How an Antibody Fv Meets a RidA Family Protein, One Swap at a Time

The target here is a RidA family protein from the bacterium Cloacibacillus evryensis. RidA proteins are best known for clearing reactive enamine and imine by-products of amino acid metabolism. The binder is an antibody Fv, a VH and a VL domain that together present six loops, the CDRs. Every structure and every binding effect described here is computed, not measured, and any of them may be mistaken.

Target sequence: MAKNGTFHLGGNRMTRKVVNCDKVPPAIGSYSQGVWAGNLLFLTGVCGADAGSGEILGHGDIRVETKAAMETAKAMLASEGLTFDNVVNARIYITSFDDFKKIDEVYRSYFTAPYPARATVETAKLADGAHVEIVFVAYKE

Starting binder: VH: EVQLVQSGAEVKKPGSSVKVSCKASGYTFLFHAIHWVRQAPGQSLEWIGYIYPAFGVTDYNQKFKNRATLTVDNPTNTAYMELSSLRSEDTAFYYCVNTNYNNDYWGQGTLVTVSS VL: DIQLTQSPSTLSASVGDRVTITCRASESVDDGDYNKITWFQQKPGKAPKLLMYAVSILASGVPSRFSGSGSGTEFTLTISSLQPDDFATYYCQQRYGGRRSFGQGTKVEVK

Computed backbone of the complex, before any changes:
């Protein structure tokens, strides 16, 4: 039973619902700042990088670098009406486990128990010379 | 057409403070660090620190850590550098600097003279 | 903080000379992507002018007689044939982790 005689493709409903936070750099490459899938928000990995220069903020002090990354995520969450209380999953990529205690000290200061599910992985290298990158998934009821 | 316009020259007594302003235009102020650099007459360049306006993240040269304070006023696209407990060796041109990937943009400089 | 030492401090040269300035870092400036060495030219009474970045990439409008090289802790600026406009003070700068430090400068002056 066609109401208008046109052929509707399901692909039109598969347009990504994206995050466009004006307090963080726009996504210029082949990625989005975040994408909604139902009630789940998948955020892009956050580093503590200056968007204009590409320079990692706070290099030489991993606590400052981690703070910059967490504040980037905070801004993206806030643009969607969310806080870190909405975060259900975190993947933390680091270049050295010698930094882990300092990274975790900053990271946990943005949460209250119970904490999100989490994995931490040491990698050989991160983009732009970053020492930490964090990928969050949030949920909104 | 990035422009960084700084406040005018200042004469200060030892022990006082100075606050230099830097008004930015021609780019997205929030997403670029502002660095502060000084140069005493006839001397080398000396980095003071930076501030990233969107998050207020700062980093300082250890030499200035306890005397320099970098702030921003985001609605007016203005950065500030305050230096306290001034000494005669703080007499210098103070510059704000915006770095993008392949260019530096320097303010015109602010001469701060510290003398009795 | 990473310390930079330039040599020589002063260099007397004539138009047409090949000039080489060395910058040595107290530790590596390679952030896992590229070496974070920048060169500036400064003339009296003016703010420094960006000459090149990432060791060897010329800033816009900089003549091809300027070149840079090096890796790790040792870097050079070369002017292949010195011109009258090139008499100035030259600074190297490191940008590792968004921090800055400068060499003490090299004054290139008329012989």
């Amino acid at each position: 039973m066609a109401k208008n005689g046109t052929f509707h493709l399901g692909g039109n409903r598969m347009t990504r619902k994206v995050v466009n936070c004006d307090k963080v750099p726009p996504a210029i490459g082949s990625y989005s700042q975040g994408v909604w899938a139902g009630n789940l928000l998948f955020l892009t990995g956050v580093c503590g990088a200056d968007a204009g220069s590409g320079e990692i903020l706070g290099h030489g002090d991993i606590r400052v670098e981690t703070k910059a990354a967490m504040e980037t995520a905070k801004a993206m969450l806030a643009s969607e009406g969310l806080t870190f209380d909405n975060v259900v999953n975190a993947r933390i990529y680091i270049t050295s486990f010698d930094d882990f205690k300092k990274i975790d000290e900053v990271y946990r200061s943005y949460f209250t128990a119970p904490y999100p599910a989490r994995a931490t992985v040491e990698t050989a290298k991160l983009a732009d010379g970053a020492h930490v990158e964090i990928v969050f998934v949030a949920y909104k009821e | 057409e990035v422009q960084l316009v700084q406040s005018g020259a200042e004469v200060k007594k030892p022990g006082s403070s100075v606050k230099v302003s830097c008004k930015a235009s021609g780019y997205t102020f929030l997403f670029h660090a502002i660095h502060w650099v000084r140069q005493a007459p006839g001397q080398s360049l000396e980095w003071i620190g930076y501030i990233y306006p969107a998050f207020g993240v700062t980093d300082y040269n250890q030499k200035f850590k306890n005397r320099a304070t970098l702030t921003v006023d985001n609605p007016t696209n203005t950065a500030y550098m305050e230096l306290s407990s001034l000494r005669s060796e703080d007499t210098a041109f103070y510059y704000c600097v915006n770095t993008n990937y392949n260019n530096d943009y320097w303010g015109q400089g602010t001469l701060v003279t510290v003398s009795s | 903080d990473i310390q930079l030492t330039q040599s020589p401090s002063t260099l007397s040269a004539s138009v047409g000379d090949r000039v080489t300035i060395t910058c040595r870092a107290s530790e590596s400036v390679d952030d896992g992507d590229y070496n974070k060495i920048t060169w500036f030219q400064q003339k009296p009474g003016k703010a420094p002018k960006l000459l090149m970045y990432a060791v060897s990439i010329l800033a816009s409008g900089v003549p091809s007689r300027f070149s840079g090289s090096g890796s790790g802790t040792e870097f050079t600026l070369t002017i292949s044939s010195l011109q009258p406009d090139d008499f100035a003070t030259y600074y190297c700068q490191q940008r590792y982790g968004g921090r800055r430090s400068f060499g003490q400068g090299t004054k290139v002056e008329v012989k």

Residues are numbered straight along each chain as shown, not by an antibody scheme. In the starting model, the VH covers a target loop running from Asp50 to Gly58 and reaches a neighboring helix that carries Lys67, Glu71 and Thr72. Tyr50 and Tyr52 in CDR-H2 both rest on target Leu57, and Tyr101 in CDR-H3 pairs backbone to backbone with target Gly52. The VL holds the other side: Tyr96 lies on target His59, and Arg100 forms a salt bridge with target Glu55. One awkward spot is VL Asp33, which sits close to target Asp128, a residue of the same charge. Each trial below changes the best design so far, called the template.

Trial 1 makes the swap Phe55Ile in CDR-H2 of the VH. Phe55 lies against the target helix, touching Glu71 and Thr72. The swap is predicted to boost binding, so Ile55 joins the template. The new side chain rests on Lys67 instead, while VH Phe31 picks up contacts with Glu71 and Ala75 and VL Asp33 forms a salt bridge with Lys125. A likely reason is that a smaller, still greasy side chain suits this stretch of helix better than a bulky ring.

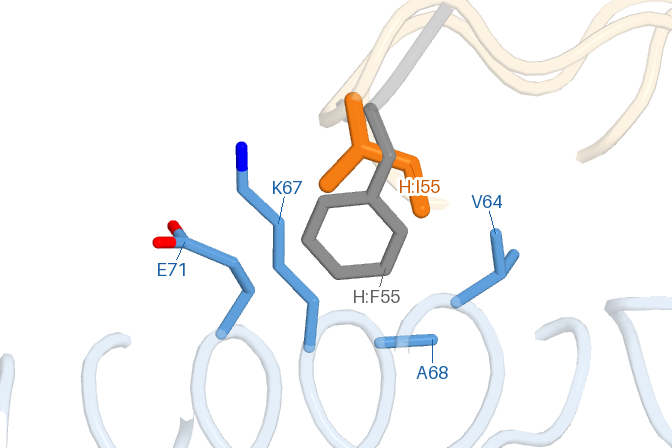
VH Phe55Ile beside target residues Val64, Lys67, Ala68 and Glu71, with the old side chain in gray, the new one in orange and the target in blue. Here and below, any dashes link polar atoms that lie close in one sampled model; only those that persist from model to model count as bonds in the text.

Trial 2 turns to VH Tyr52, also in CDR-H2, with the swap Tyr52Met. In the template this tyrosine rests on target Leu57. Methionine is predicted to diminish binding, and the template keeps Tyr52. Met52 still touches Leu57, so the local contact survives. The salt bridge from VL Asp33 to Lys125 disappears, though, as does the contact between VH Phe31 and Glu71. Perhaps the flexible methionine is a poorer substitute for the aromatic ring, but the contacts alone don't settle it.

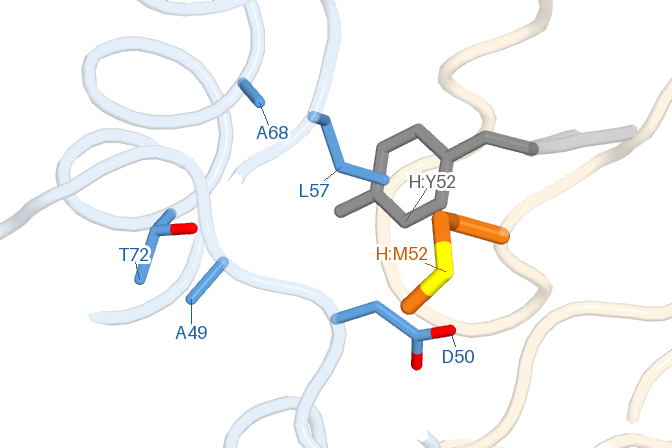
VH Tyr52Met near target residues Ala49, Asp50, Leu57, Ala68 and Thr72.

Trial 3 moves to CDR-L1 of the VL with Gly32Tyr. Glycine has no side chain to offer, and Gly32 meets the target through a backbone hydrogen bond to Lys125. With tyrosine there, binding is predicted to be boosted, and Tyr32 enters the template. Oddly, Tyr32 itself settles into no lasting contact, and the bond to Lys125 is gone. Nearby in the VL, Tyr96 again rests on His59, and the backbone of Gly98 bonds to Glu55. The contacts at position 32 do not explain the gain.

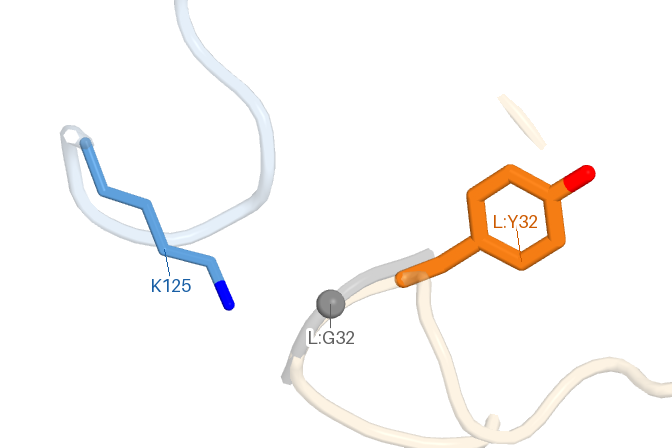
VL Gly32Tyr and target residue Lys125.

Trial 4 is Val57Tyr, near the end of CDR-H2 in the VH. Val57 makes a modest greasy contact with target Val64. The larger residue is predicted to boost binding and is carried forward. Tyr57 keeps the contact with Val64, adds one with Gly58, and forms a side-chain hydrogen bond to the backbone of Gly58. Tyrosine plausibly suits this spot because it is both greasy and polar, so it can serve the valine and the exposed backbone together.

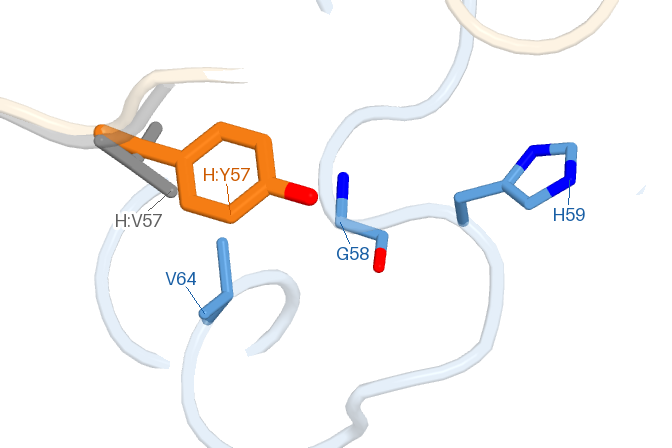
VH Val57Tyr with target residues Gly58, His59 and Val64.

Trial 5 tests Tyr101Ile in CDR-H3 of the VH. Tyr101 touches target Ile28 and pairs through its backbone with Gly52. The model predicts binding about level with the template, which stays as it is. Ile101 keeps the backbone pairing and trades Ile28 for Ser53. Since a backbone bond does not depend on the side chain, its survival may be why the exchange costs so little.

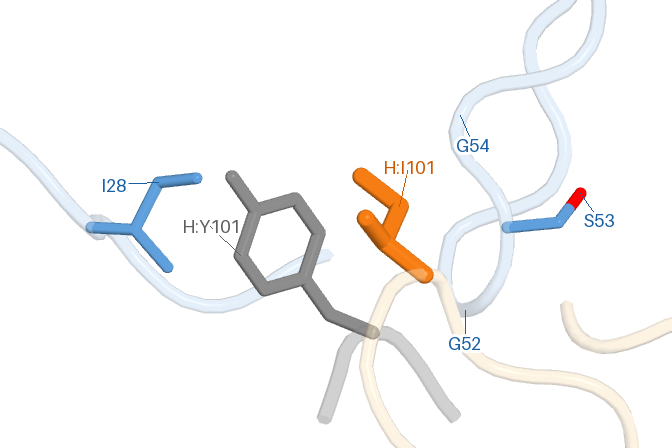
VH Tyr101Ile beside target residues Ile28, Gly52, Ser53 and Gly54.

Trial 6 combines three swaps: Phe31Tyr in CDR-H1 and Tyr57Asp in CDR-H2 of the VH, and Arg95Ile in CDR-L3 of the VL. Phe31 touches Lys23, Glu71 and Ala75 and pairs backbone to backbone with Ala51; Tyr57 has the contacts described in trial 4; Arg95 only grazes Glu55. Together the swaps are predicted to diminish binding strongly, and none is kept. Tyr31 holds on to Lys23 and the Ala51 pairing but loses the helix contacts. Asp57 bonds to Gly58 and His59 yet no longer lies against Gly58, while Ile95 now rests on Glu55. Elsewhere, VH Ile55 loses Glu71 and VL Arg99 loses its hydrogen bond to His59. The loss of greasy and aromatic surface may contribute, but the blame cannot be divided among the three.

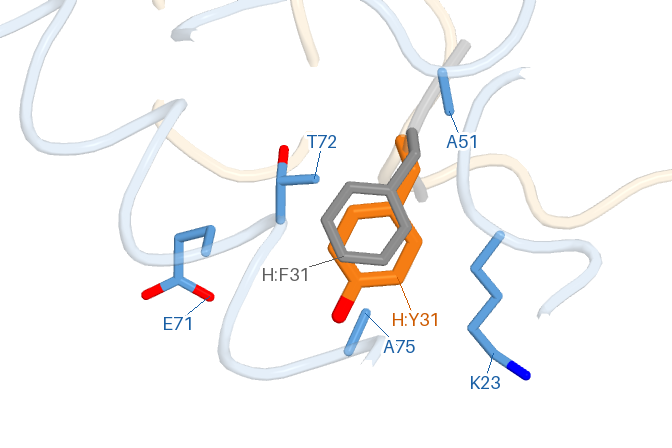
VH Phe31Tyr, one of the three swaps, with target residues Lys23, Ala51, Glu71, Thr72 and Ala75.

Trial 7 also brings three swaps: Thr28Pro in CDR-H1 and Asn100Arg in CDR-H3 of the VH, and Gly97Tyr in CDR-L3 of the VL. Thr28 bonds to the backbone of target Asp22 and touches Lys23, Asn100 rests on Gly52, and Gly97 makes only faint contact with Glu55, Ile56 and His59. The set is predicted to boost binding, and all three swaps enter the template. Pro28 gives up the hydrogen bond but lies against both Asp22 and Lys23, and Arg100 stays on Gly52. Tyr97 changes most, reaching Ile56, His59, Gly129 and His131 and bonding to the backbone of Gly129. That broad aromatic contact is a tempting explanation, though the three were never tested apart.

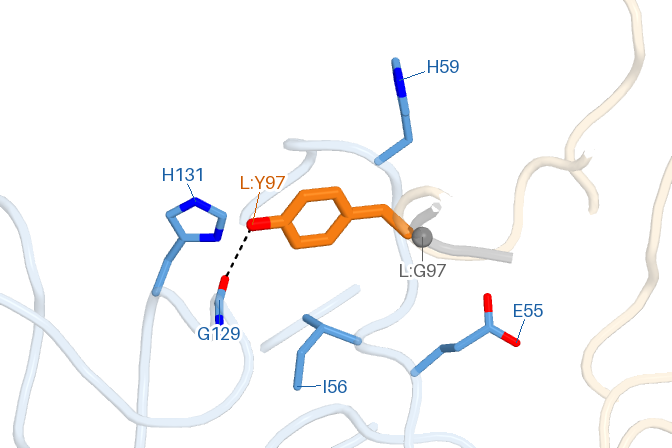
VL Gly97Tyr, one of the three swaps, among target residues Glu55, Ile56, His59, Gly129 and His131.

Trial 8 returns to VH Tyr101Ile, now on the changed template. Here Tyr101 touches both Ile28 and Ser53 of the target and still pairs with Gly52 through its backbone. Again binding is predicted to stay about the same, and Tyr101 remains. Ile101 keeps Ser53 and the backbone pairing but drops Ile28, while VH Phe31 gains Thr72 and VH Tyr52 gains Ala68. The reading from trial 5 still fits: the backbone may matter more here than the side chain.

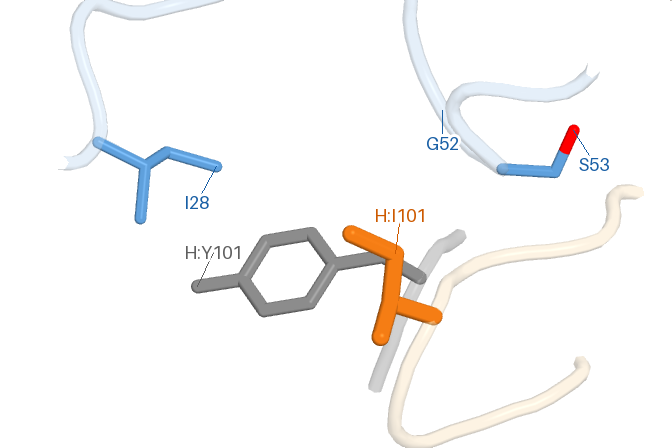
VH Tyr101Ile on the updated template, with target residues Ile28, Gly52 and Ser53.

Trial 9 is His32Gln in CDR-H1 of the VH. His32 rests on target Ala51, and its side chain bonds to the backbone of Gly52. Glutamine is predicted to make little difference to binding, so the template is unchanged. Gln32 touches Ala51 and Gly52 but lacks the hydrogen bond. The retained contacts with this small, tight part of the loop may make up for it.

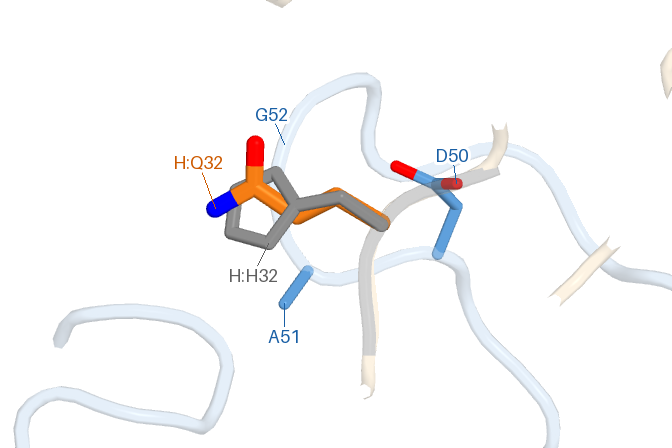
VH His32Gln at target residues Asp50, Ala51 and Gly52.

Trial 10 is Tyr101Phe in the VH, which removes only the hydroxyl group from the tyrosine already described in trial 8. No clear shift in binding is predicted, and the template stands. Phe101 keeps Ser53 and the backbone pairing with Gly52, and loses Ile28, just as isoleucine did. The hydroxyl therefore seems to add little at this position.

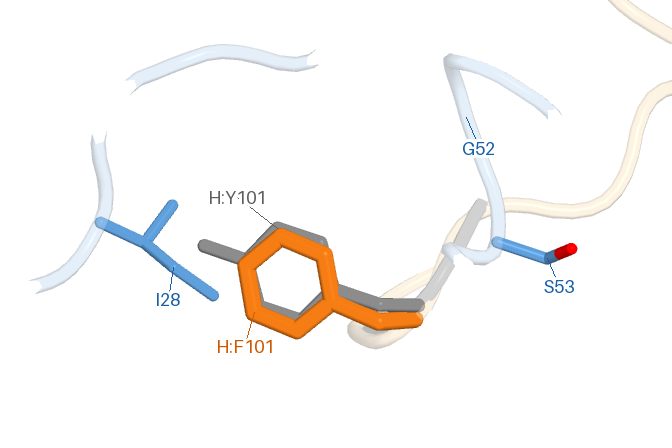
VH Tyr101Phe with target residues Ile28, Gly52 and Ser53.

Trial 11 changes another CDR-H3 residue of the VH, Thr99Asn. Thr99 rests on target Ser53 and pairs with it backbone to backbone. The predicted binding is again about equal, and Thr99 stays. Asn99 makes only slight contact with Asp50, Gly52 and Ser53, and the backbone pairing is lost. VH Tyr52 gains Ala68, which may offset part of that, but the contacts give no firm explanation.

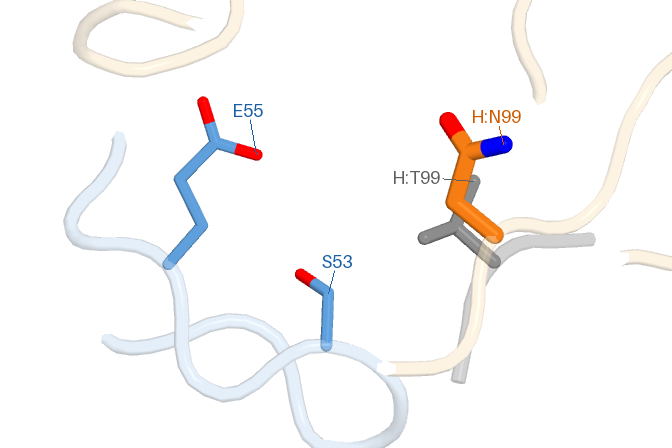
VH Thr99Asn near target residues Ser53 and Glu55.

Trial 12 places a large side chain in CDR-L3 of the VL with Gly98Tyr. Gly98 meets the target through a backbone hydrogen bond to Glu55. The swap is predicted to diminish binding strongly, and glycine is retained. On paper Tyr98 looks busy: it keeps the backbone bond, adds side-chain bonds to the backbones of Asp50 and Glu55, and touches Asp50, Glu55, Ile56 and Leu57. Meanwhile VH Tyr57 loses its bond to Gly58, and VH Thr99 loses its pairing with Ser53. The added bulk probably disturbs good contacts made by its neighbors.

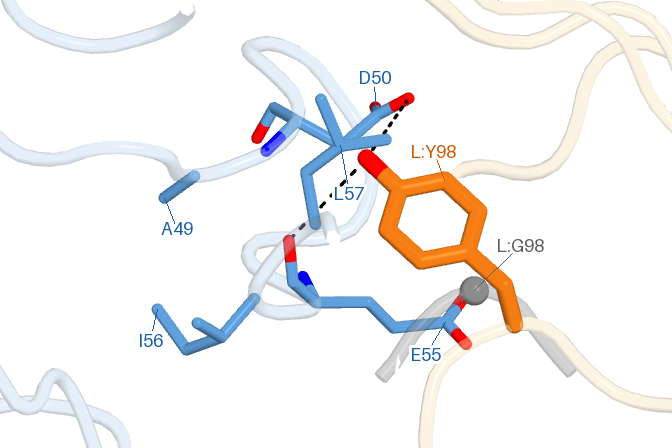
VL Gly98Tyr among target residues Ala49, Asp50, Glu55, Ile56 and Leu57.

Trial 13 goes back to VH position 55 with Ile55Glu. Ile55 now rests on Lys67 and Glu71 of the target helix. Glutamate is predicted to diminish binding strongly, so Ile55 stays. Glu55 still touches Lys67 and gains a hydrogen bond to the backbone of Ala68, but it no longer rests on Glu71. Putting a negative charge near target Glu71, in place of a greasy side chain, is the likely problem, and nearness to Lys67 does not appear to compensate.

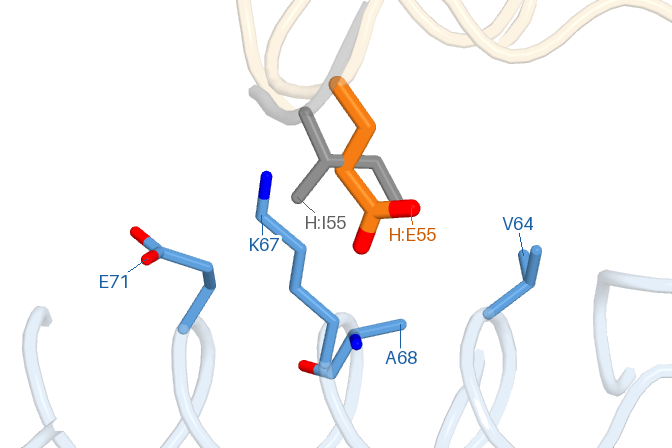
VH Ile55Glu facing target residues Val64, Lys67, Ala68 and Glu71.

Trial 14 is Tyr34Asn in CDR-L1 of the VL. Tyr34 lies against target Asp128. Binding is predicted to hold about steady, with the template unaltered. Asn34 makes no lasting contact with the target, which suggests that the tyrosine's touch on Asp128 contributes little.

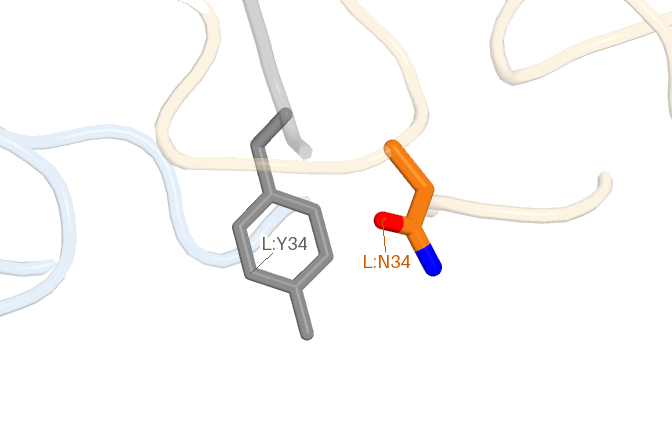
VL Tyr34Asn, with no target residue close enough to be drawn.

Trial 15 exchanges one positive charge for another in CDR-L3 of the VL, Arg99Lys. Arg99 rests on target His59 and forms a hydrogen bond with it. The model sees no real change in binding, and Arg99 remains. Lys99 leaves His59 and only brushes Glu55, while VH Tyr57 loses its bond to Gly58. Keeping the positive charge near Glu55 may help to balance those losses.

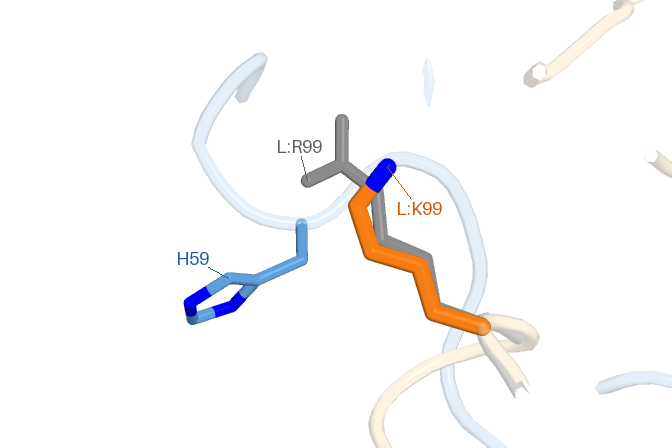
VL Arg99Lys and target residue His59.

Trial 16 is Phe31Leu in CDR-H1 of the VH. Phe31 touches Lys23, Glu71 and Ala75 and pairs through its backbone with Ala51. Leucine is predicted to bind about as well, and the template keeps Phe31. Leu31 retains Glu71 and the Ala51 pairing but gives up Lys23 and Ala75. A greasy side chain of either shape seems to serve here.

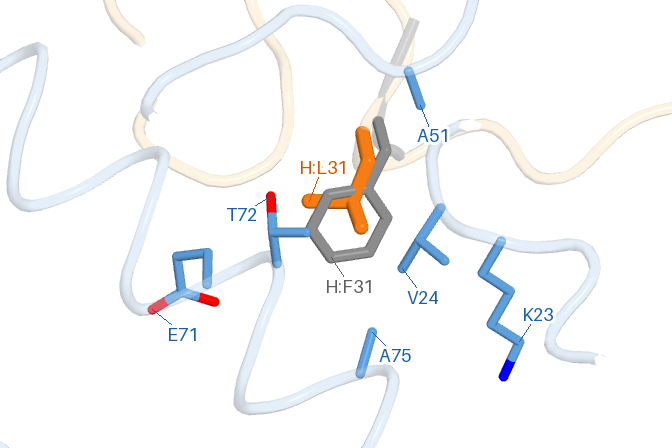
VH Phe31Leu with target residues Lys23, Val24, Ala51, Glu71, Thr72 and Ala75.

Trial 17 is Tyr50Glu in CDR-H2 of the VH. Tyr50 rests on target Leu57, and its side chain bonds to the backbone of Gly58. Predicted binding comes out roughly the same, and Tyr50 is kept. Glu50 only skims Leu57 and loses the bond to Gly58, while VL Asp33 regains its salt bridge with Lys125. That new charge pairing may repay some of the loss.

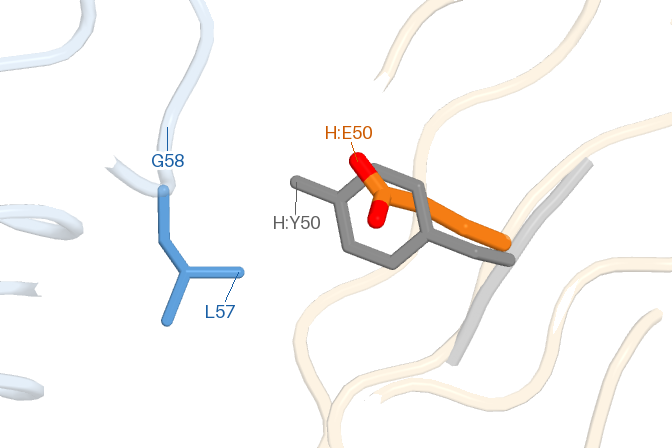
VH Tyr50Glu beside target residues Leu57 and Gly58.

With every trial told, the best design is the template as trial 7 left it. It carries Thr28Pro, Phe55Ile, Val57Tyr and Asn100Arg in the VH, and Gly32Tyr and Gly97Tyr in the VL. Its binding is predicted to be far stronger than that of the starting design.

Best design: VH: EVQLVQSGAEVKKPGSSVKVSCKASGYPFLFHAIHWVRQAPGQSLEWIGYIYPAIGYTDYNQKFKNRATLTVDNPTNTAYMELSSLRSEDTAFYYCVNTRYNNDYWGQGTLVTVSS VL: DIQLTQSPSTLSASVGDRVTITCRASESVDDYDYNKITWFQQKPGKAPKLLMYAVSILASGVPSRFSGSGSGTEFTLTISSLQPDDFATYYCQQRYYGRRSFGQGTKVEVK

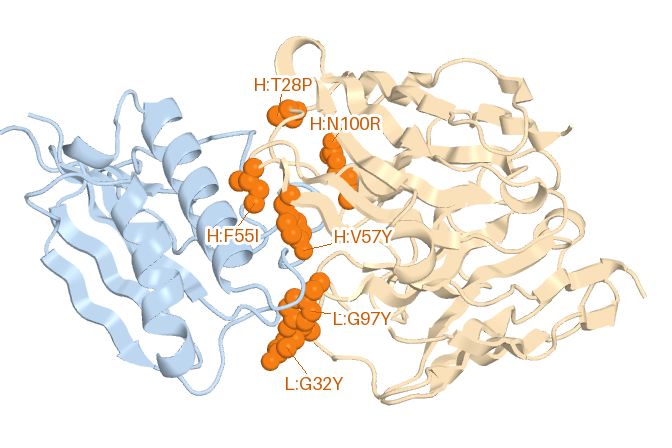
The whole final complex, with the target in pale blue, the binder in pale orange and the side chains that differ from the start as orange spheres.

What does this target want from a binder? Against the helix around Lys67 and Glu71, the predictions favor a compact, greasy side chain at VH 55: isoleucine does better than phenylalanine, and glutamate does much worse. Beside it, they favor tyrosine at VH 57, where it meets Val64 and Gly58, and tyrosine rather than methionine at VH 52, over Leu57.

On the VL side, the predictions favor glycine at 98, where its backbone meets Glu55 and a tyrosine costs a great deal. They also favor tyrosine over glycine at 32, for reasons the contacts leave open. Tyrosine at VL 97, proline at VH 28 and arginine at VH 100 arrived together, so their separate worth is unknown, although Tyr97 gains the most contact.

Other positions look forgiving. VH 101 accepts isoleucine or phenylalanine, VH 31 accepts leucine, and the single swaps tried at VH 32, 50 and 99 and at VL 34 and 99 change little. The things to avoid are an acid at VH 55, close to Glu71, and bulk at VL 98. Tyr98 also carries a wider lesson: new contacts are no sure gain if neighboring ones are lost to make them.